Scientist: The target is the MATH domain of the Arabidopsis thaliana MATH domain and coiled-coil domain-containing protein At3g58240: DNKFTWVIKNFCSVSPKPIYSDQFLIGGNKWHILAYSKKRDGHQFLCLDLELVDCEFLPSEWRKVVKVSFTVVNFFSKKLSRQIGLKHCFNKKERSKGGSLFHLSELTDKKSGFLVDGEVEIVAQI

The starting antibody Fv, with its heavy chain (HC) and light chain (LC) each numbered sequentially, is: VH: QITLKESGPTLVKPTQTLTLTCTVSGFLHTYASVNWIRQPPGKALEWLGVIHFDDRTNYNAAFMSRLTITKDNSKNQVVLTMNNMDPVDTATYYCARTGVGWLPLVIAYWGQGTLVTVSS VL: DIQMTQSPSSLSASVGDRVTITCKASQDIDNNVAWYQQKPGKAPKLLIYDADNLDTGVPDRFSGSGYGTDFTFTISSLQPEDIATYFCQQTEELPRTFGQGTKLEIK

Modelled complex:
């Protein structure tokens, strides 16, 4: 299993403009995670995308079916961590996958355990 | 295990007010939303409205003038009130709850439904 | 409001067949679609969310795909217990709207 851990420090909000994780190598490909917000039904949500980096250097017929999981770590208990799995065929034209929403009010509620000491921890596993 | 159960009258006369109660078995999660959805016999599902974790409500415009949804977290209950019932309102009424975490907009848990017949 | 147009309205197939049901949204909804199974006399059950993610415990013979306006639900090898009505629902905005459903029967 290959995984990447992203600790977002001094987390207070996200905007529709993405913030980016460090780039990382898994399975011979370079990736990064985007975090941004969406508003739905009058509420704000965290969105995460996995994006293929430097895809212009890949052959035009390159494609890879990737299963990625995102986990928002719960600092109070591992059992309360929230994982979602995504599947996508990455290629030169379709280099990112995301779309799942996490309620920002739940993420930032100090009693829920996802935001501690200004930090949110996200684990991507490919 | 999350379960939802609708309770209330099964027969209502035209012009009367319908009141249905949805009881969540266990604890109603603070970030889940509860929706009311109905299905007339042999017809498609119709979304009536939602009450959100912060007690804000949204209603389908077609029903908004006669529809109220309220919530009592201490009793794990959500109540639908629908005024001025008409025979065309005959349907199975469901309460349904969203997930939490990654599933806040997805209706993941449904009650068994209760058939409400509106006739004289 | 976003309309969800589902086809076919009914479908008859044999055990082992591949079954395909489609939904078309009246506007771009990205991947914001869910698919439900409703067996006779029962409440709907969530099968698929975000167009292509299976809910926990859903058999992998069920799948979904699509982005934008055109969405597909597939049963790869039909089983006898799959007799039900299937319907899509958009999750992009309020009011939530549903396809009219596809009644699936076994020949």
């Amino acid at each position: 299993d290959n995984k990447f851990t992203w600790v977002i420090k001094n987390f207070c909000s996200v905007s529709p403009k993405p913030i980016y994780s460090d780039q990382f190598l898994i399975g011979g490909n370079k990736w990064h995670i985007l975090a941004y917000s969406k508003k739905r039904d009058g509420h704000q949500f965290l969105c995460l995308d996995l994006e293929l980096v430097d895809c212009e250097f890949l052959p035009s017929e390159w494609r890879k079916v990737v299963k990625v999981s995102f986990t928002v770590v719960n600092f109070f208990s591992k059992k309360l961590s929230r994982q979602i799995g995504l599947k996508h065929c990455f290629n030169k034209k379709e280099r990112s996958k995301g779309g799942s929403l996490f309620h920002l009010s739940e993420l930032t509620d100090k009693k829920s355990g996802f935001l501690v000491d200004g930090e949110v921890e996200i684990v991507a596993q490919i | 295990q999350i379960t939802l159960k609708e309770s209330g009258p099964t027969l209502v006369k035209p012009t009367q007010t319908l009141t249905l109660t949805c009881t969540v078995s266990g604890f109603l999660h603070t970030y889940a939303s509860v929706n009311w959805i109905r299905q007339p016999p042999g017809k498609a599902l119709e979304w009536l409205g939602v009450i959100h974790f912060d007690d804000r409500t949204n209603y389908n415009a077609a029903f908004m003038s006669r529809l109220t949804i309220t919530k009592d977290n201490s009793k794990n209950q959500v109540v639908l009130t629908m005024n001025n019932m008409d025979p065309v309102d005959t349907a199975t009424y469901y309460c349904a709850r969203t997930g939490v975490g990654w599933l806040p907009l997805v209706i993941a848990y449904w009650g068994q439904g209760t058939l409400v017949t509106v006739s004289s | 409001d976003i309309q969800m147009t589902q086809s076919p309205s009914s479908l008859s197939a044999s055990v082992g067949d591949r079954v395909t049901i489609t939904c078309k949204a009246s506007q771009d909804i990205d991947n914001n679609v869910a698919w439900y199974q409703q067996k006779p006399g029962k409440a709907p059950k969530l099968l698929i969310y975000d167009a292509d993610n299976l809910d926990t415990g859903v058999p992998d013979r069920f799948s979904g795909s699509g982005y934008g306006t055109d969405f597909t639900f597939t049963i790869s090898s039909l089983q006898p217990e799959d007799i039900a009505t299937y319907f899509c629902q958009q999750t992009e905005e309020l009011p939530r709207t549903f396809g009219q459903g596809t009644k699936l029967e076994i020949k």

Colleague: Every structure and binding outcome here comes from computed models of the complex, with nothing measured.

Scientist: In the first round, is binding diminished in the HC Pro104Val variant?

Colleague: Probably, according to the prediction. The proline, in CDR-H3, rests against target Phe45, Leu101 and His103, and valine loses the Leu101 contact. Elsewhere, HC Leu105 reaches target Asp41, while HC Asp54 stops packing against target His43. The starting design remains the template.

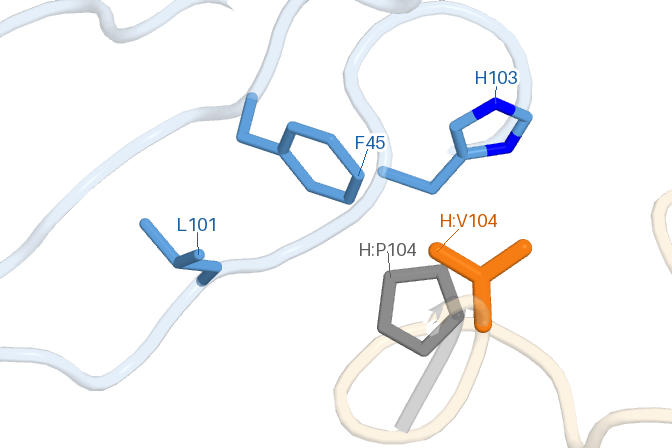
HC Pro104Val, with the old side chain gray, the new one orange, and target Phe45, Leu101 and His103 blue. Only one of the repeated predictions is pictured each time, with dashes for its possible hydrogen bonds; a bond that most other predictions lack is treated as absent in the text.

Scientist: Would HC Trp102Phe + LC Glu92Tyr outcompete the template?

Colleague: Plausibly not; they look evenly matched in the models, so the template stays. The CDR-H3 tryptophan lies against a largely hydrophobic target patch including Leu48, Val72, Ile84 and Leu101, and hydrogen-bonds to the backbone of target Arg82. Phenylalanine keeps most of that packing but loses Leu101 and, lacking the ring NH, the hydrogen bond. In CDR-L3, tyrosine replaces a salt bridge to target Arg40 with packing against it.

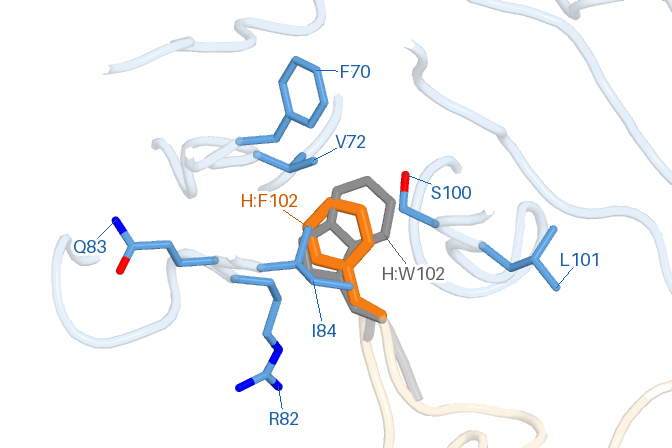
HC Trp102Phe among target Phe70, Val72, Arg82, Ile84 and Leu101.

Scientist: Does HC Arg56Asn + HC Trp102Phe + LC Glu92Tyr improve or worsen binding?

Colleague: Neither; it is predicted to be neutral, and the template is unchanged. HC Arg56, in CDR-H2, hydrogen-bonds to target His43 and the Gly42 backbone, whereas asparagine makes no lasting contact. HC Phe102 sits as in the previous round, and LC Tyr92 only grazes target Arg40. The arginine's hydrogen bonds appear dispensable here.

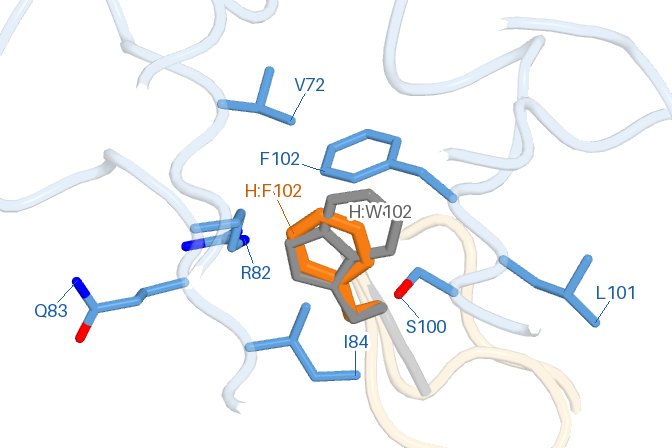
HC Trp102Phe beside target Val72, Arg82, Gln83, Ile84 and Phe102.

Scientist: Does HC Val100Ile + HC Pro104Val + LC Glu92Tyr bind more tightly or more loosely than the template?

Colleague: More tightly, by prediction, and it becomes the template. In CDR-H3, the longer isoleucine settles against target Arg82, which valine hardly reached. LC Tyr92 trades the salt bridge for packing and a hydrogen bond from its own backbone to target Arg40. Target His103 gains contact with HC Tyr31 and a backbone-to-backbone hydrogen bond with HC Gly101. HC Val104 again misses target Leu101. Since it probably hurt alone, its companions may offset or alter its effect, but no single mutation can take the credit.

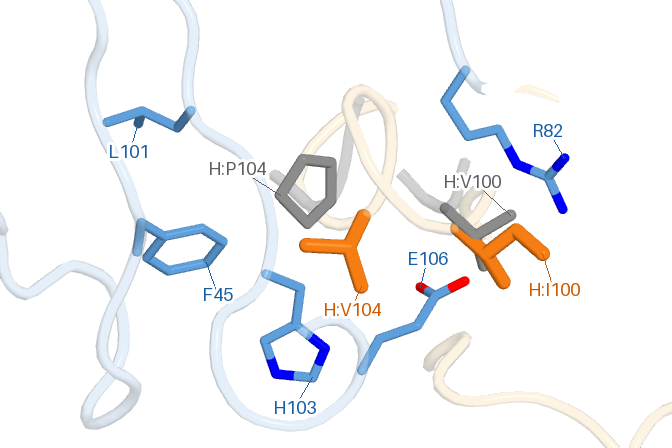
HC Val100Ile + HC Pro104Val with target Phe45, Arg82, Leu101, His103 and Glu106.

Scientist: Should I worry about what HC Trp102Phe alone does to this template?

Colleague: No, it is expected to enhance binding slightly, and it is carried forward. The pose shifts: the smaller ring leaves target Leu48, Val72 and Arg82, keeps Phe70, Ile84 and Leu101, and reaches Gly85, Leu86, Gly98 and Gly99. Glycines leave a strand's backbone exposed, which may suit a flat ring. HC Val104 also gains target Ser100 and Leu101, though HC Gly101 loses its bond to target His103. The ring did not move like this in the earlier neutral combinations, so the benefit seems to depend on its neighbours.

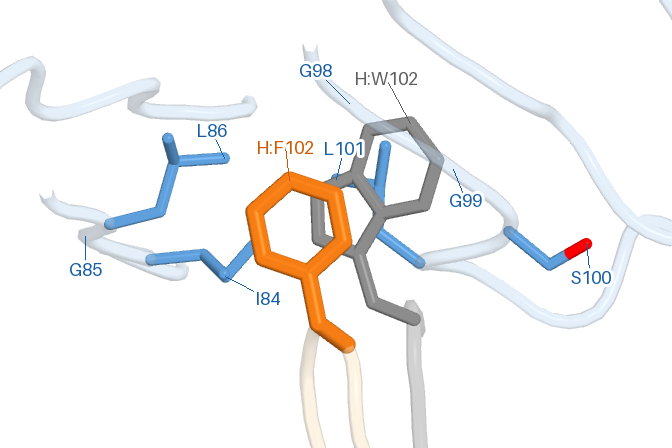
HC Trp102Phe, with the old binder laid onto the new pose, near target Ile84, Gly85, Leu86, Gly98 and Gly99.

Scientist: Is binding diminished by HC His52Phe?

Colleague: Yes, greatly, in the prediction, so the template stays. This CDR-H2 histidine leans on target His43; phenylalanine keeps that contact and adds target Asp41. HC Leu105 and LC Tyr92 also gain interactions, so the contacts don't explain the drop.

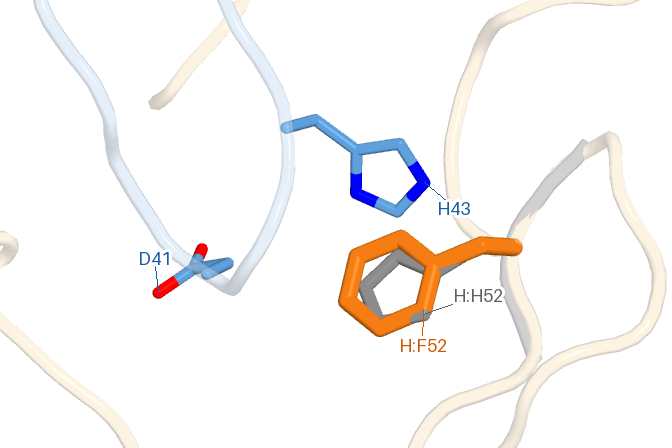
HC His52Phe beside target Asp41 and His43.

Scientist: Would HC Leu28Asp + HC His29Ser + HC His52Phe outcompete the template?

Colleague: No, it is predicted to lose by a wide margin and is set aside. The two CDR-H1 positions had no stable contact; now the HC Asp28 backbone hydrogen-bonds to target Arg82, and HC Ser29 brushes target Glu106. HC Phe52 again meets target Asp41 and His43, while HC Phe102 loses target Phe70, Leu86 and Gly98 and gains Leu48. The CDR-H1 mutations evidently fail to rescue HC His52Phe.

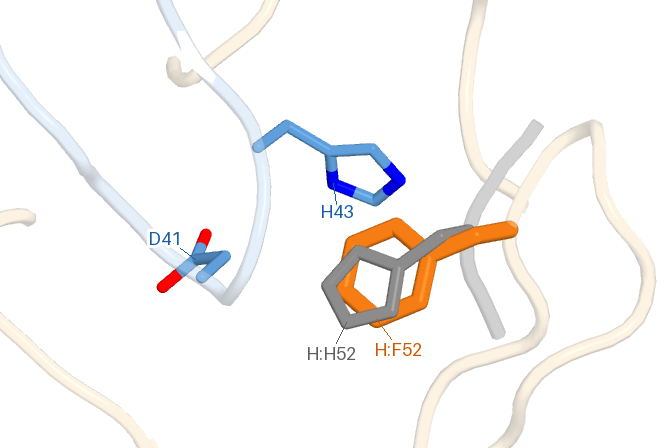
HC His52Phe with target Asp41 and His43.

Scientist: Can you tell me whether HC His52Arg + LC Asn32Lys + LC Asp52Lys improves or worsens binding?

Colleague: It sharply worsens predicted binding, and the template holds. There, HC His52 touches target His43, LC Asn32 in CDR-L1 lies near target Arg40, and LC Asp52 in CDR-L2 forms a salt bridge with target Lys97, albeit close to target Glu94. The variant cannot be placed reliably, so its contacts are unknown. Repulsion of the new lysines by target Arg40 and Lys97 is one possible cause.

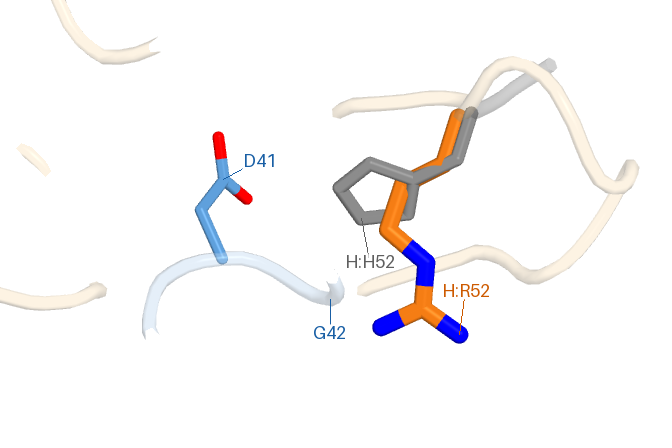
HC His52Arg, with the old binder laid onto the new pose, near target Asp41 and Gly42.

Scientist: Does HC Phe53Gln + HC Gly101Ile + LC Asn32Tyr bind more tightly or more loosely?

Colleague: Far more loosely, the models suggest, so none of these is kept. HC Phe53, in CDR-H2, spans target His43, His103 and Ser105. HC Gly101 skims target Ile84, Ser100 and Leu101, as LC Asn32 does target Arg40. Removing the aromatic ring or adding bulk at the smaller residues could disturb the fit, but the variant's pose is too uncertain to tell.

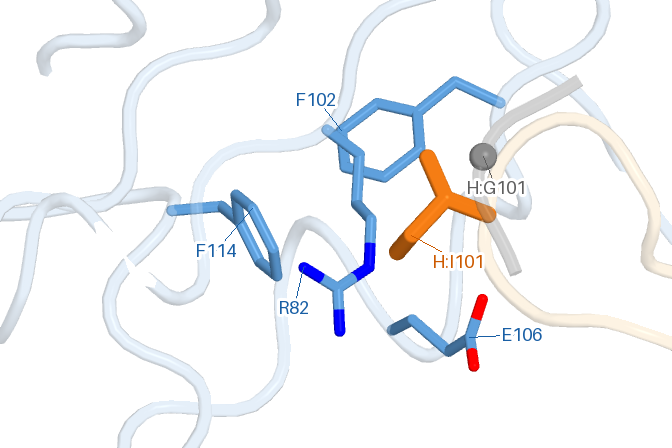
HC Gly101Ile, with the old binder laid onto the new pose, near target Arg82, Phe102, Glu106 and Phe114.

Scientist: Should I worry about what HC Val104Pro + LC Tyr92Phe does to this template?

Colleague: Yes, binding is predicted to worsen, so the template stays. Proline keeps valine's contacts with target Phe45, Ser100 and Leu101 and adds target Phe102, while LC Phe92 still lies against target Arg40. The losses come elsewhere: HC Phe102 leaves target Phe70 and Leu86 for Arg82, and HC Phe53 loses target Ser105. Proline's constrained backbone may reposition CDR-H3, though the missing tyrosine hydroxyl could also matter.

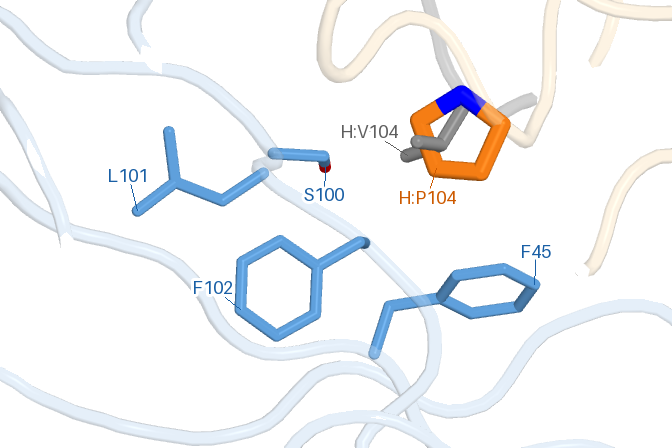
HC Val104Pro against target Phe45, Ser100, Leu101 and Phe102.

Scientist: Is binding diminished in the LC Asn53His + LC Leu94Tyr variant?

Colleague: Yes, predicted binding falls steeply, and the template is retained. LC Asn53, in CDR-L2, only just reaches target Lys87 and Lys97, while LC Leu94, in CDR-L3, rests on target Asp41. The larger rings may not fit, but without a dependable pose neither can be singled out.

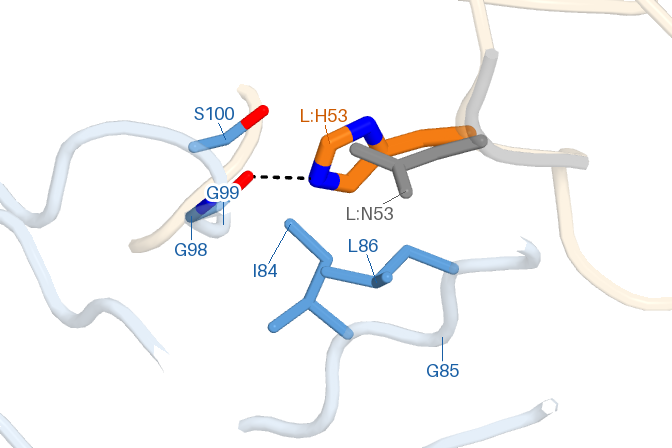
LC Asn53His, with the old binder laid onto the new pose, near target Ile84, Leu86, Gly98 and Ser100.

Scientist: Would HC His52Phe + HC Arg56Thr outcompete the template?

Colleague: Plausibly yes, by a slight predicted margin, and it becomes the template. HC Phe52 again adds target Asp41 to its His43 contact. Threonine gives up the arginine's hydrogen bonds to target Gly42 and His43 and scarcely reaches His43. HC His52Phe alone was very unfavorable on the same template, so the residue at HC 56 makes the difference. Perhaps a shorter neighbour gives the ring room, though the contacts don't show this.

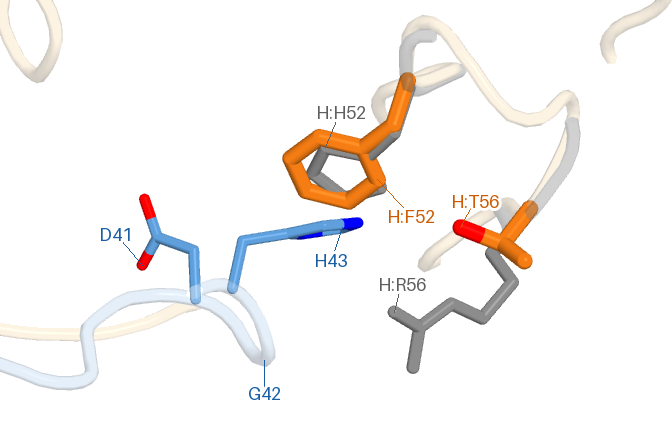
HC His52Phe + HC Arg56Thr beside target Asp41, Gly42 and His43.

Scientist: Does HC Phe52His + HC Phe102Trp + HC Val104Pro improve or worsen binding?

Colleague: It worsens computed binding greatly, so these reversions are dropped. Histidine loses target Asp41, and proline loses target Ser100. Tryptophan returns to target Leu48 and Val72 and regains its bond to the Arg82 backbone, abandoning the glycine-rich surface. HC Tyr31 and HC Gly101 gain hydrogen bonds too, which suggests that such bonds cannot replace the template's packing arrangement.

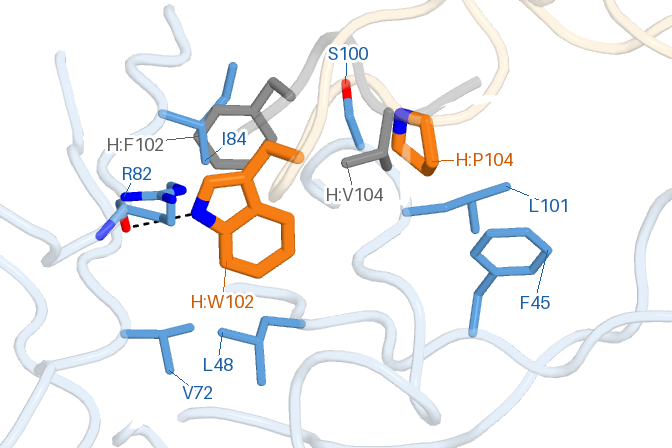
HC Phe102Trp + HC Val104Pro, with the old binder laid onto the new pose, near target Phe45, Leu48, Val72, Arg82 and Leu101.

Scientist: Does HC Phe102Met bind more tightly or more loosely than the template?

Colleague: Much more loosely, by prediction, so phenylalanine stays. Methionine retains target Ile84, Leu86, Gly98 and Leu101 but loses Phe70, Gly85 and Gly99. Hydrophobicity alone seems insufficient: a flexible chain probably covers this surface less well than a rigid ring.

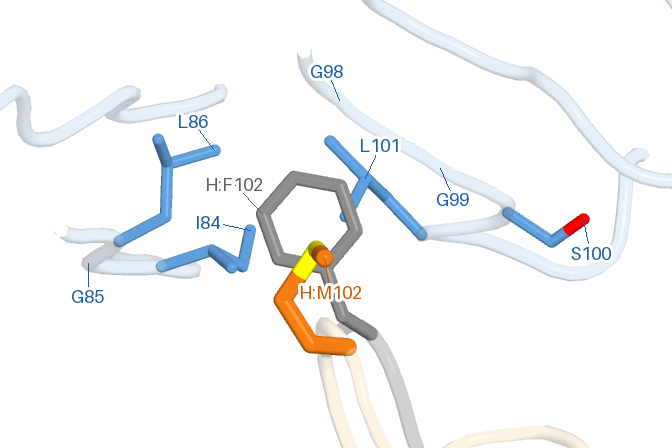
HC Phe102Met among target Ile84, Gly85, Leu86, Gly98, Gly99 and Leu101.

Scientist: Which design comes out best overall?

Colleague: The one carrying HC His52Phe + HC Arg56Thr + HC Val100Ile + HC Trp102Phe + HC Pro104Val + LC Glu92Tyr. Its interface is modelled with confidence, and it is predicted to bind far better than the start: VH: QITLKESGPTLVKPTQTLTLTCTVSGFLHTYASVNWIRQPPGKALEWLGVIFFDDTTNYNAAFMSRLTITKDNSKNQVVLTMNNMDPVDTATYYCARTGIGFLVLVIAYWGQGTLVTVSS VL: DIQMTQSPSSLSASVGDRVTITCKASQDIDNNVAWYQQKPGKAPKLLIYDADNLDTGVPDRFSGSGYGTDFTFTISSLQPEDIATYFCQQTYELPRTFGQGTKLEIK

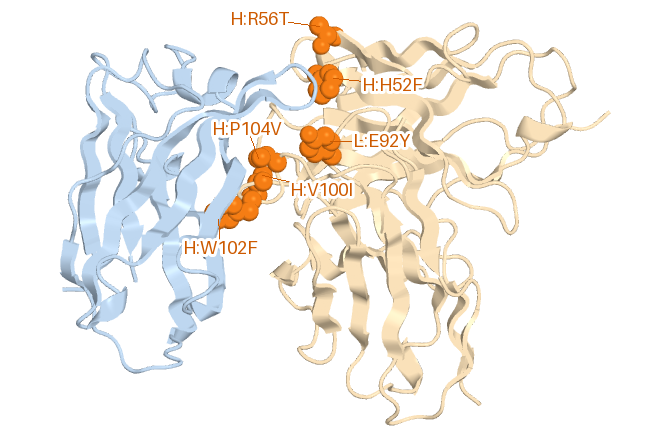
The whole final complex, with the target pale blue, the binder pale orange and the side chains that differ from the start as orange spheres.

Scientist: What does this target want from a binder?

Colleague: The predictions favor a hydrophobic CDR-H3, with phenylalanine at HC 102 against target Phe70, Ile84, Leu86 and the nearby glycines, and valine at HC 104 against target Phe45, Ser100 and Leu101. That valine, HC Ile100 and LC Tyr92 are supported as a group. Around target Asp41 and His43, phenylalanine at HC 52 is favored with threonine at HC 56, but not with arginine.

The preferred model also keeps the aromatic HC Tyr31 and HC Phe53 against target His103 and Ser105, LC Leu94 against target Asp41, and salt bridges from LC Asp52 to target Lys97 and from LC Arg96 to target Asp41.

The predictions argue against methionine at HC 102. From combined mutations only, they also disfavor restoring HC Pro104, placing lysines near target Arg40 and Lys97, removing the HC Phe53 ring, and adding bulk at HC 101 or LC 32, 53 and 94.